Engineer: The site on this bacterial putative phosphoglycolate phosphatase mixes greasy helical side chains with loops rich in charge. A binder has to cover the first while accommodating polar groups that would otherwise face water.

The target sequence: MPKAVIFDLDGTLVDSVHFHAEAWVKAFEQYGYHTAFDDVRQQIGKGGEYILPEFISEDEIEKNGDKISDYRKQYYQENFLPKVKSFPKVRELLERVKADGNQIVLASSARPKTVEHYQELLGIKDLINGVTSRGDVEQAKPNPDIFIAALNHFENVSKESVIVVGDSPYDAQAAEKISLSTVGVLCGGFSEDVLKEAGCIAIYKDPADLLDHYEESPLSS

The starting minibinder: MTEEEQQAEFVEFIDLIFNNGLLSEFLAEVKRVAKEEGRSRREVMRELQYENKDELIEIDRRRRAQ

Modelled complex:
């Protein structure tokens, strides 16, 4: 039976997490809130509505939350998106997945145009069966909504054959809420202990490491 | 019913609709109802889950018996 794989993008396939964290720090600073980069970094991978309350009060969110979020999105797009690079061997990994007859769907918190940019950067458009982006769902990670929407792109697969690949505890948490297994990667910056505690069933350094150990991995038939 | 029991039922429901090829129709209906009634998709999803669970279980039993 073929397997179906859902890939996250930021921190999993593209080396962007530090840029997202820096953009948030800048956005908070713009509105008078001082945050430590390392504290913000630990929040990257979940929805902005879950990031804001880690740093500012409910009243401050009501007053400035949308402005901070909008500033962060624009700052990232203008200053960091052009600098984002692929992790090594991403296309080769996805080719290996496709060689087994498996389907691939991207599930990203990013806007559609950013996801399109990432697909171009990675050179993977021809390998992708579907894309789910932030605009397709009401609830961000760690809610399961993005992965429920991703399931809708697969054809003729059982749910038991679907595996998520992600870099954050928020991926594993979201996947677990609908009983999807998660393979974790360390290249997004979360520790192995954090990823194991969140429920990842296997952990690799980065896409190249997963590719090197593909035959032993949960992705192999 | 506890939160753990509600979550387990939700997982079973998602299994039923996905494995029976009904996920696309279900999500389309959730989106349509949520828009028409001004309700969150999560609330509508739980309502439709509740209203349709017994029928989906029977459909799944028939599918697996073939």
């Amino acid at each position: 039976m073929p397997k179906a794989v859902i890939f996250d993008l930021d921190g999993t396939l593209v080396d962007s997490v530090h840029f997202h964290a820096e953009a948030w720090v800048k956005a908070f600073e713009q509105y008078g809130y001082h945050t430590a980069f390392d504290d913000v970094r630990q929040q990257i991978g979940k929805g902005g509505e879950y990031i804001l309350p880690e740093f500012i009060s409910e009243d401050e969110i009501e007053k400035n939350g949308d402005k901070i979020s909008d500033y962060r999105k624009q700052y990232y797009q203008e200053n960091f998106l052009p600098k984002v690079k692929s992790f090594p061997k991403v296309r080769e990994l996805l080719e290996r997945v496709k060689a087994d007859g498996n389907q691939i769907v991207l599930a990203s918190s990013a806007r559609p145009k950013t996801v399109e940019h990432y697909q171009e950067l990675l050179g993977i458009k021809d390998l992708i069966n579907g894309v789910t982006s932030r605009g397709d769902v009401e609830q961000a990670k760690p809610n399961p909504d993005i992965f429920i929407a991703a399931l809708n792109h697969f054809e003729n697969v059982s749910k038991e054959s679907v595996i998520v690949v992600g870099d954050s505890p928020y991926d594993a948490q979201a996947a677990e809420k609908i009983s999807l297994s998660t393979v974790g990667v360390l290249c997004g910056g979360f520790s192995e202990d954090v990823l194991k505690e969140a429920g990842c069933i296997a952990i690799y350094k980065d896409p190249a490491d997963l590719l090197d150990h593909y035959e032993e991995s949960p992705l192999s038939s | 019913m506890t939160e753990e029991e509600q979550q387990a039922e939700f997982v079973e429901f998602i299994d039923l609709i996905f494995n029976n090829g009904l996920l696309s129709e279900f999500l389309a209906e959730v989106k349509r109802v949520a828009k028409e009634e001004g309700r969150s998709r999560r609330e509508v999803m739980r309502e439709l889950q509740y209203e349709n669970k017994d029928e989906l279980i029977e459909i799944d039993r028939r599918r697996r018996a073939q």

Analyst: All the structures and binding outcomes here are computed predictions, and none is measured. The binder has 66 residues, so any higher residue number belongs to the target. Each candidate is made from, and compared with, the best design so far, called the reference.

Engineer: What comes of alanine in place of Val11, which rests on the target's Ile178 from the binder's first helix?

Analyst: The predicted effect is positive, and this becomes the reference. Ala11 still reaches Ile178, and binder Arg42 gains contact with Gln139. A methyl group may simply fit more easily than branched valine.

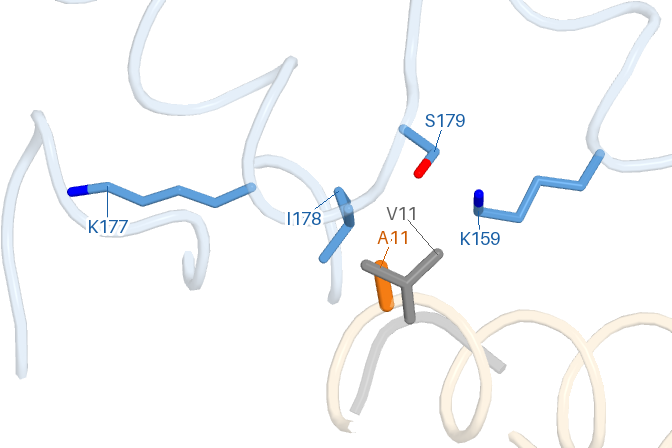
Alanine (orange) in place of Val11 (gray), with the target's Lys159, Lys177, Ile178 and Ser179 in blue. Here and below, any dashes link polar atoms that lie close in one sampled model; the discussion ignores those that don't recur across predictions.

Engineer: Phe10 lies against Ile148 and Ile178, and Leu23, in the second helix, against Leu151 and Asn152. What about lysine in place of both?

Analyst: That is expected to reduce affinity sharply, and no reliable pose emerges. Burying charges against hydrocarbon is probably costly, though the two edits cannot be separated.

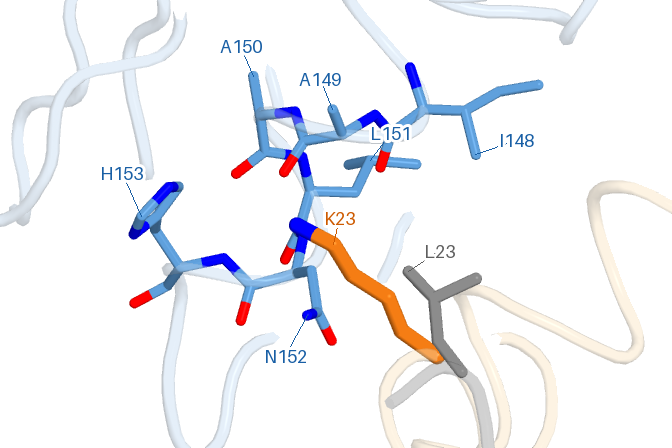
Lysine in place of Leu23, overlaid on the earlier pose near the target's Ile148, Leu151 and Asn152.

Engineer: How about alanine in place of Asp15, which forms a salt bridge with Lys159, plus histidine in place of Asn52, a third-helix residue with no stable target contact?

Analyst: This candidate outperforms in silico, and both edits carry forward. Ala15 still touches Lys159, while His52 finds no partner. Binder Asn19 gains a hydrogen bond to Glu160, Gln7 loses one to the Lys177 backbone, and Arg42 eases off Gln139. Removing an acid near Glu160 might help, but neither edit can claim the credit alone.

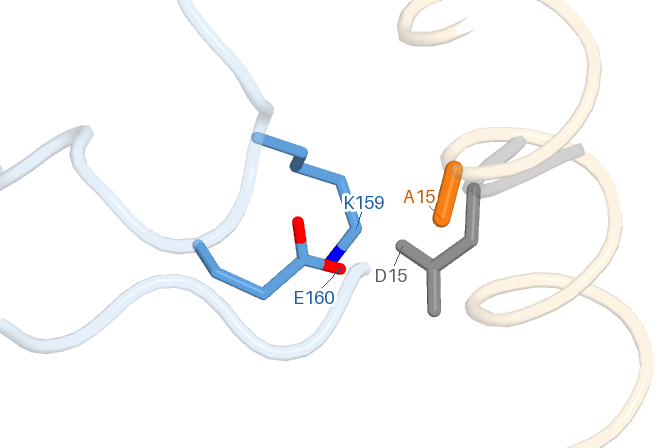
Alanine in place of Asp15, beside the target's Lys159 and Glu160.

Engineer: And valine in place of that Ala15, against Lys159?

Analyst: The modelled interaction gets much weaker. Val15 keeps the contact and Gln7 regains its hydrogen bond, but Asn19 loses Glu160. Valine's branching suits helices poorly and may also crowd this target loop.

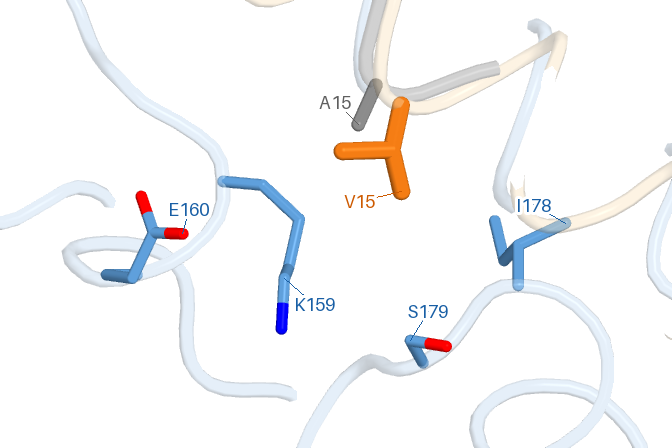
Valine in place of Ala15, with the target's Lys159, Glu160, Ile178 and Ser179.

Engineer: Leu27 in the second helix leans on Asn152, and Arg42 in the third grazes Glu138 and Gln139. What follows from alanine in place of Leu27 and lysine in place of Arg42?

Analyst: The predicted effect is strongly negative. Ala27 has no lasting contact, and Lys42 only skims the same pair. Lost leucine packing is a plausible cause, although the lysine may contribute.

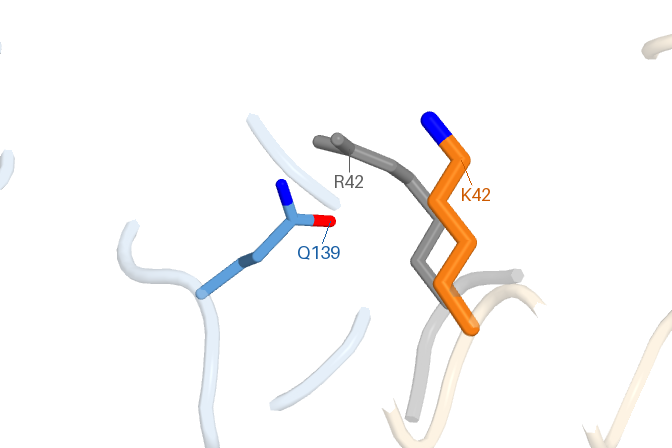
Lysine in place of Arg42, near the target's Gln139.

Engineer: Gln7 touches Lys177, while Phe18 sits among Leu151, Val157, Ser158 and Lys159. What about glutamate in place of Gln7 with tryptophan in place of Phe18?

Analyst: The pair underperforms badly in silico, leaving the binder's placement uncertain. The larger ring may not fit, but no contacts are available to confirm that, and the glutamate could matter too.

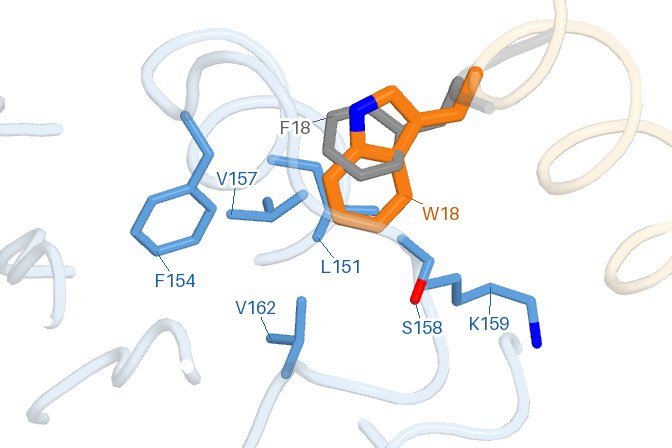
Tryptophan in place of Phe18, among the target's Leu151, Phe154, Val157 and Lys159.

Engineer: Arg41, in the third helix, meets Glu138 through packing, a salt bridge and a backbone hydrogen bond. How does tryptophan in place of Arg41 fare?

Analyst: It is expected to enhance affinity and joins the reference. The salt bridge goes, but Trp41 keeps the backbone bond and spreads over Asp136, Val137 and Glu138. Arg42 adds its own backbone bond to Glu138. Broad coverage of this acidic loop seems worth more than the charge pair.

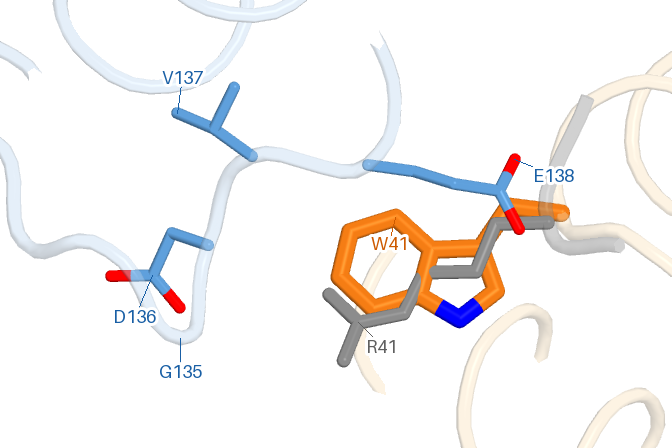
Tryptophan in place of Arg41, along the target's Gly135 to Glu138.

Engineer: Back on the first helix, what of serine in place of Gln7, beside Lys177, and tyrosine in place of Phe18, between Leu151 and the Val157 loop?

Analyst: The modelled interaction gets weaker. Tyr18 retains the packing and hydrogen-bonds to the Val157 backbone, but Ser7 hardly reaches Lys177, and Asn19 slips off Ser158. The new bond apparently fails to repay the lost contacts or the cost of burying a hydroxyl.

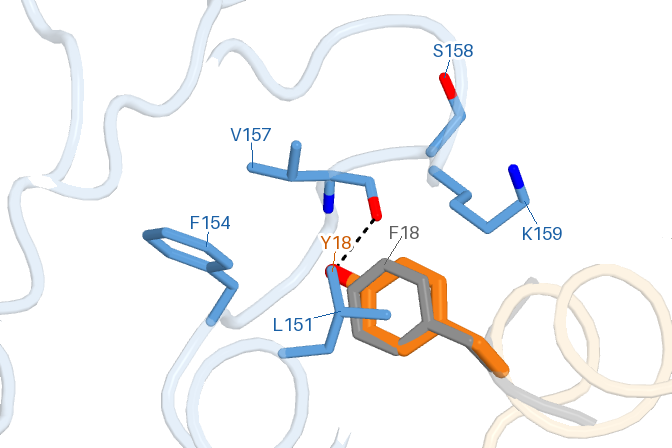
Tyrosine in place of Phe18, with the target's Leu151, Val157, Ser158 and Lys159.

Engineer: Lys31 in the second helix forms a salt bridge with Asp136, on the loop that Trp41 covers. What about leucine in place of Lys31 and tyrosine in place of Trp41?

Analyst: A large drop in affinity is predicted. Leu31 has no steady partner, Tyr41 holds only Glu138, and Arg42 loses its backbone bond. Both edits likely loosen the hold on this loop, in unknown shares.

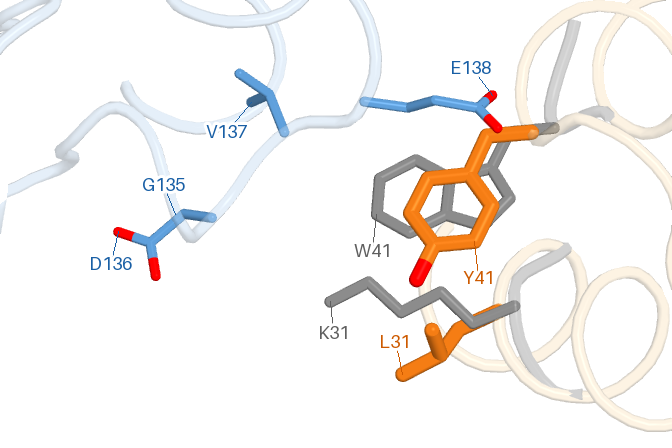
Tyrosine in place of Trp41 and leucine in place of Lys31, by the target's Gly135 to Glu138.

Engineer: In the reference, Arg42 has that backbone bond to Glu138 and a salt bridge with Asp145. What does tyrosine in place of Arg42 do?

Analyst: It underperforms by a wide margin in silico. Both interactions vanish, and Tyr42 merely brushes Glu138. A rigid, neutral ring presumably cannot replace arginine's reach and charged tip.

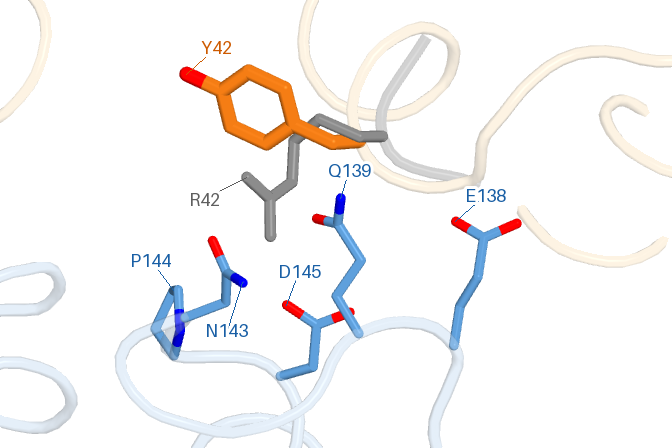
Tyrosine in place of Arg42, near the target's Glu138, Gln139 and Asp145.

Engineer: And glutamate in place of Trp41, which spans Asp136 to Glu138?

Analyst: The predicted effect is negative. Glu41 touches only Glu138, bringing like charges together, and Arg42 loses its backbone bond. Lys31 gains a hydrogen bond to the Asp136 backbone, but repulsion and reduced coverage probably outweigh it.

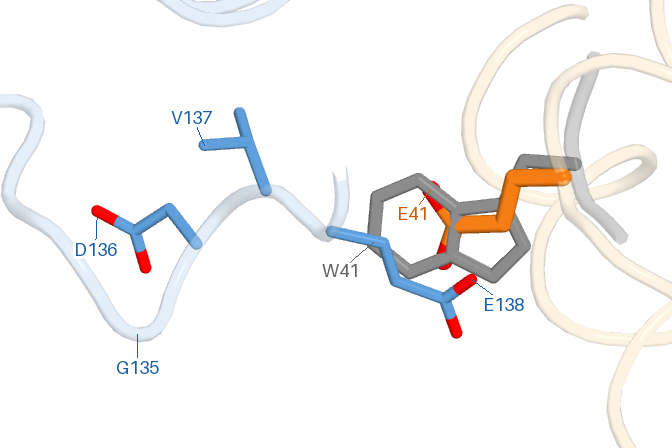
Glutamate in place of Trp41, beside the target's Asp136, Val137 and Glu138.

Engineer: Phe10 bridges Ile148 and Ile178. How does leucine in place of Phe10 compare?

Analyst: It is expected to reduce affinity. Leu10 reaches only Ile178, and Arg42's backbone bond is again lost. Being hydrophobic seems insufficient here without the span to touch both isoleucines.

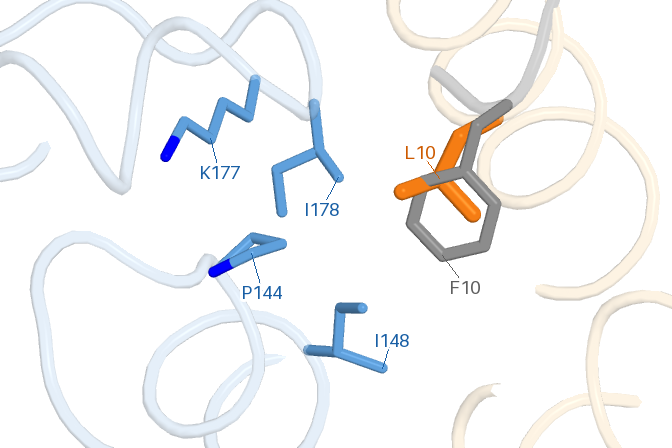
Leucine in place of Phe10, with the target's Pro144, Ile148, Lys177 and Ile178.

Engineer: Ala15 and Phe18 both contact Lys159, and the ring also meets Leu151, Val157 and Ser158. What about glutamate in place of Ala15 and glutamine in place of Phe18?

Analyst: The modelled interaction gets far weaker, with no dependable bound arrangement. Losing the ring's nonpolar surface, restoring an acid near Glu160, or both could be responsible.

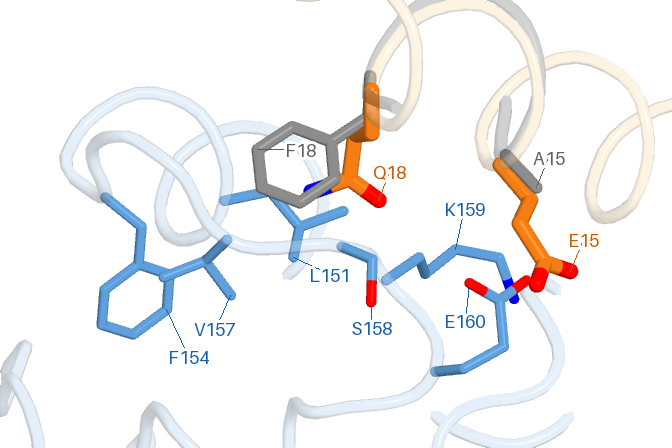
Glutamine in place of Phe18 and glutamate in place of Ala15, overlaid on the earlier pose near the target's Leu151, Lys159 and Glu160.

Engineer: What about glutamate in place of Gln7 by itself, next to Lys177?

Analyst: That candidate underperforms in silico. Glu7 touches Lys177 without forming a salt bridge, and Arg42's backbone bond disappears. The local contacts don't explain the decline.

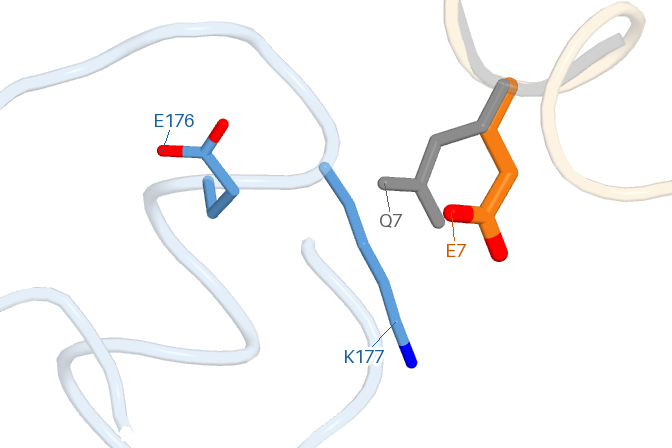
Glutamate in place of Gln7, beside the target's Glu176 and Lys177.

Engineer: Ser40, in a binder loop, only grazes Glu138. What happens with phenylalanine in place of Ser40?

Analyst: Predicted affinity falls steeply, even though Phe40 lies against Glu138. That contact offers no explanation. Serine often caps the start of a helix, so the edit may unsettle the binder's third helix.

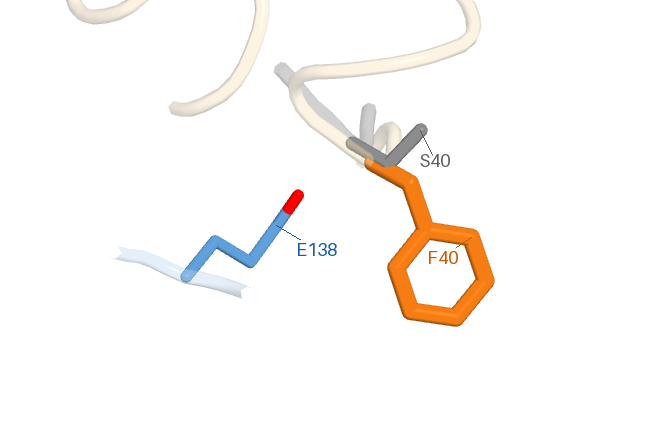
Phenylalanine in place of Ser40, near the target's Glu138.

Engineer: How about arginine in place of Gln7, at Lys177, together with leucine in place of Phe10, across the two isoleucines?

Analyst: The predicted effect is heavily negative. Arg7 keeps Lys177 and forms a salt bridge with Glu176, while Leu10 misses Ile148. The leucine alone costs less, suggesting that arginine adds harm in this pairing despite its bridge.

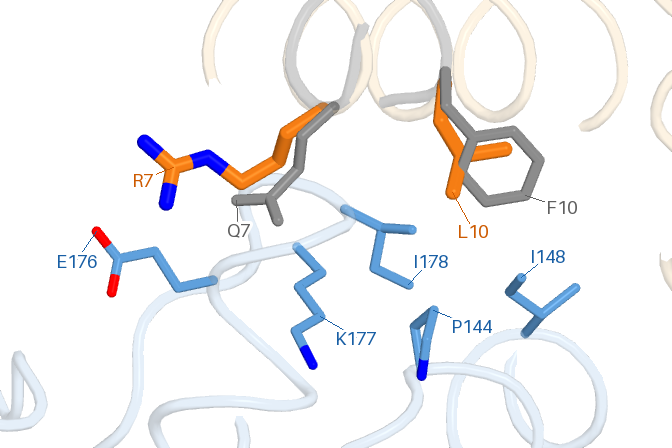
Leucine in place of Phe10 and arginine in place of Gln7, with the target's Ile148, Glu176, Lys177 and Ile178.

Engineer: Neither Ile17 in the first helix nor Glu25 in the second keeps contact with the target. What about valine in place of Ile17 and glutamine in place of Glu25?

Analyst: The modelled interaction gets stronger, and both edits are kept. Neither new residue engages the target steadily, so contacts don't account for it. Internal packing or reduced negative charge might.

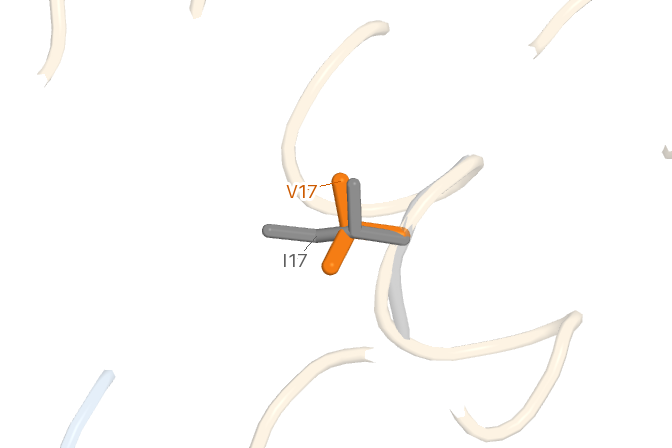
Valine in place of Ile17, with no target residue close enough to draw.

Engineer: Which design comes out best overall?

Analyst: That candidate, which far outperforms the start in silico and has a confidently predicted interface. It carries Ala11, Ala15, Val17, Gln25, Trp41 and His52.

Its sequence: MTEEEQQAEFAEFIALVFNNGLLSQFLAEVKRVAKEEGRSWREVMRELQYEHKDELIEIDRRRRAQ

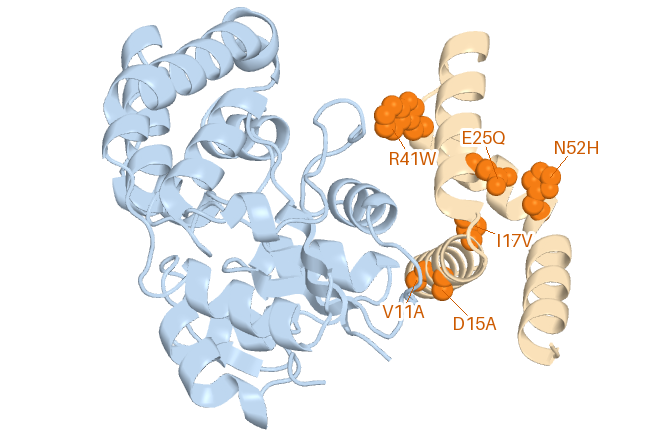
The final complex, with the target pale blue, the binder pale orange and side chains that differ from the start as orange spheres.

Engineer: So what does this target want from a binder?

Analyst: The predictions favor a hydrophobic center, with binder Phe10 spanning Ile148 and Ile178, Phe18 between Leu151 and the Val157 loop, and Leu23 and Leu27 along the target helix bearing Asn152. Alanine suits binder positions 11 and 15, and neutral glutamine suits position 7. Around that center, Asn19 hydrogen-bonds to Lys159 and Glu160, and the Ser24 backbone to Asn152. At the target's acidic loop, they favor broad Trp41, Lys31 paired with Asp136, and backbone bonds to Glu138 from Trp41 and Arg42.

They disfavor a shorter side chain at position 10, valine at 15, acids at 7 or 41, and aromatic rings at 40 or 42. Candidates that put charge in the center or replace Phe18 also lose, though that evidence comes from paired edits. Overall, the predictions reward close fit more reliably than an added salt bridge or hydrogen bond.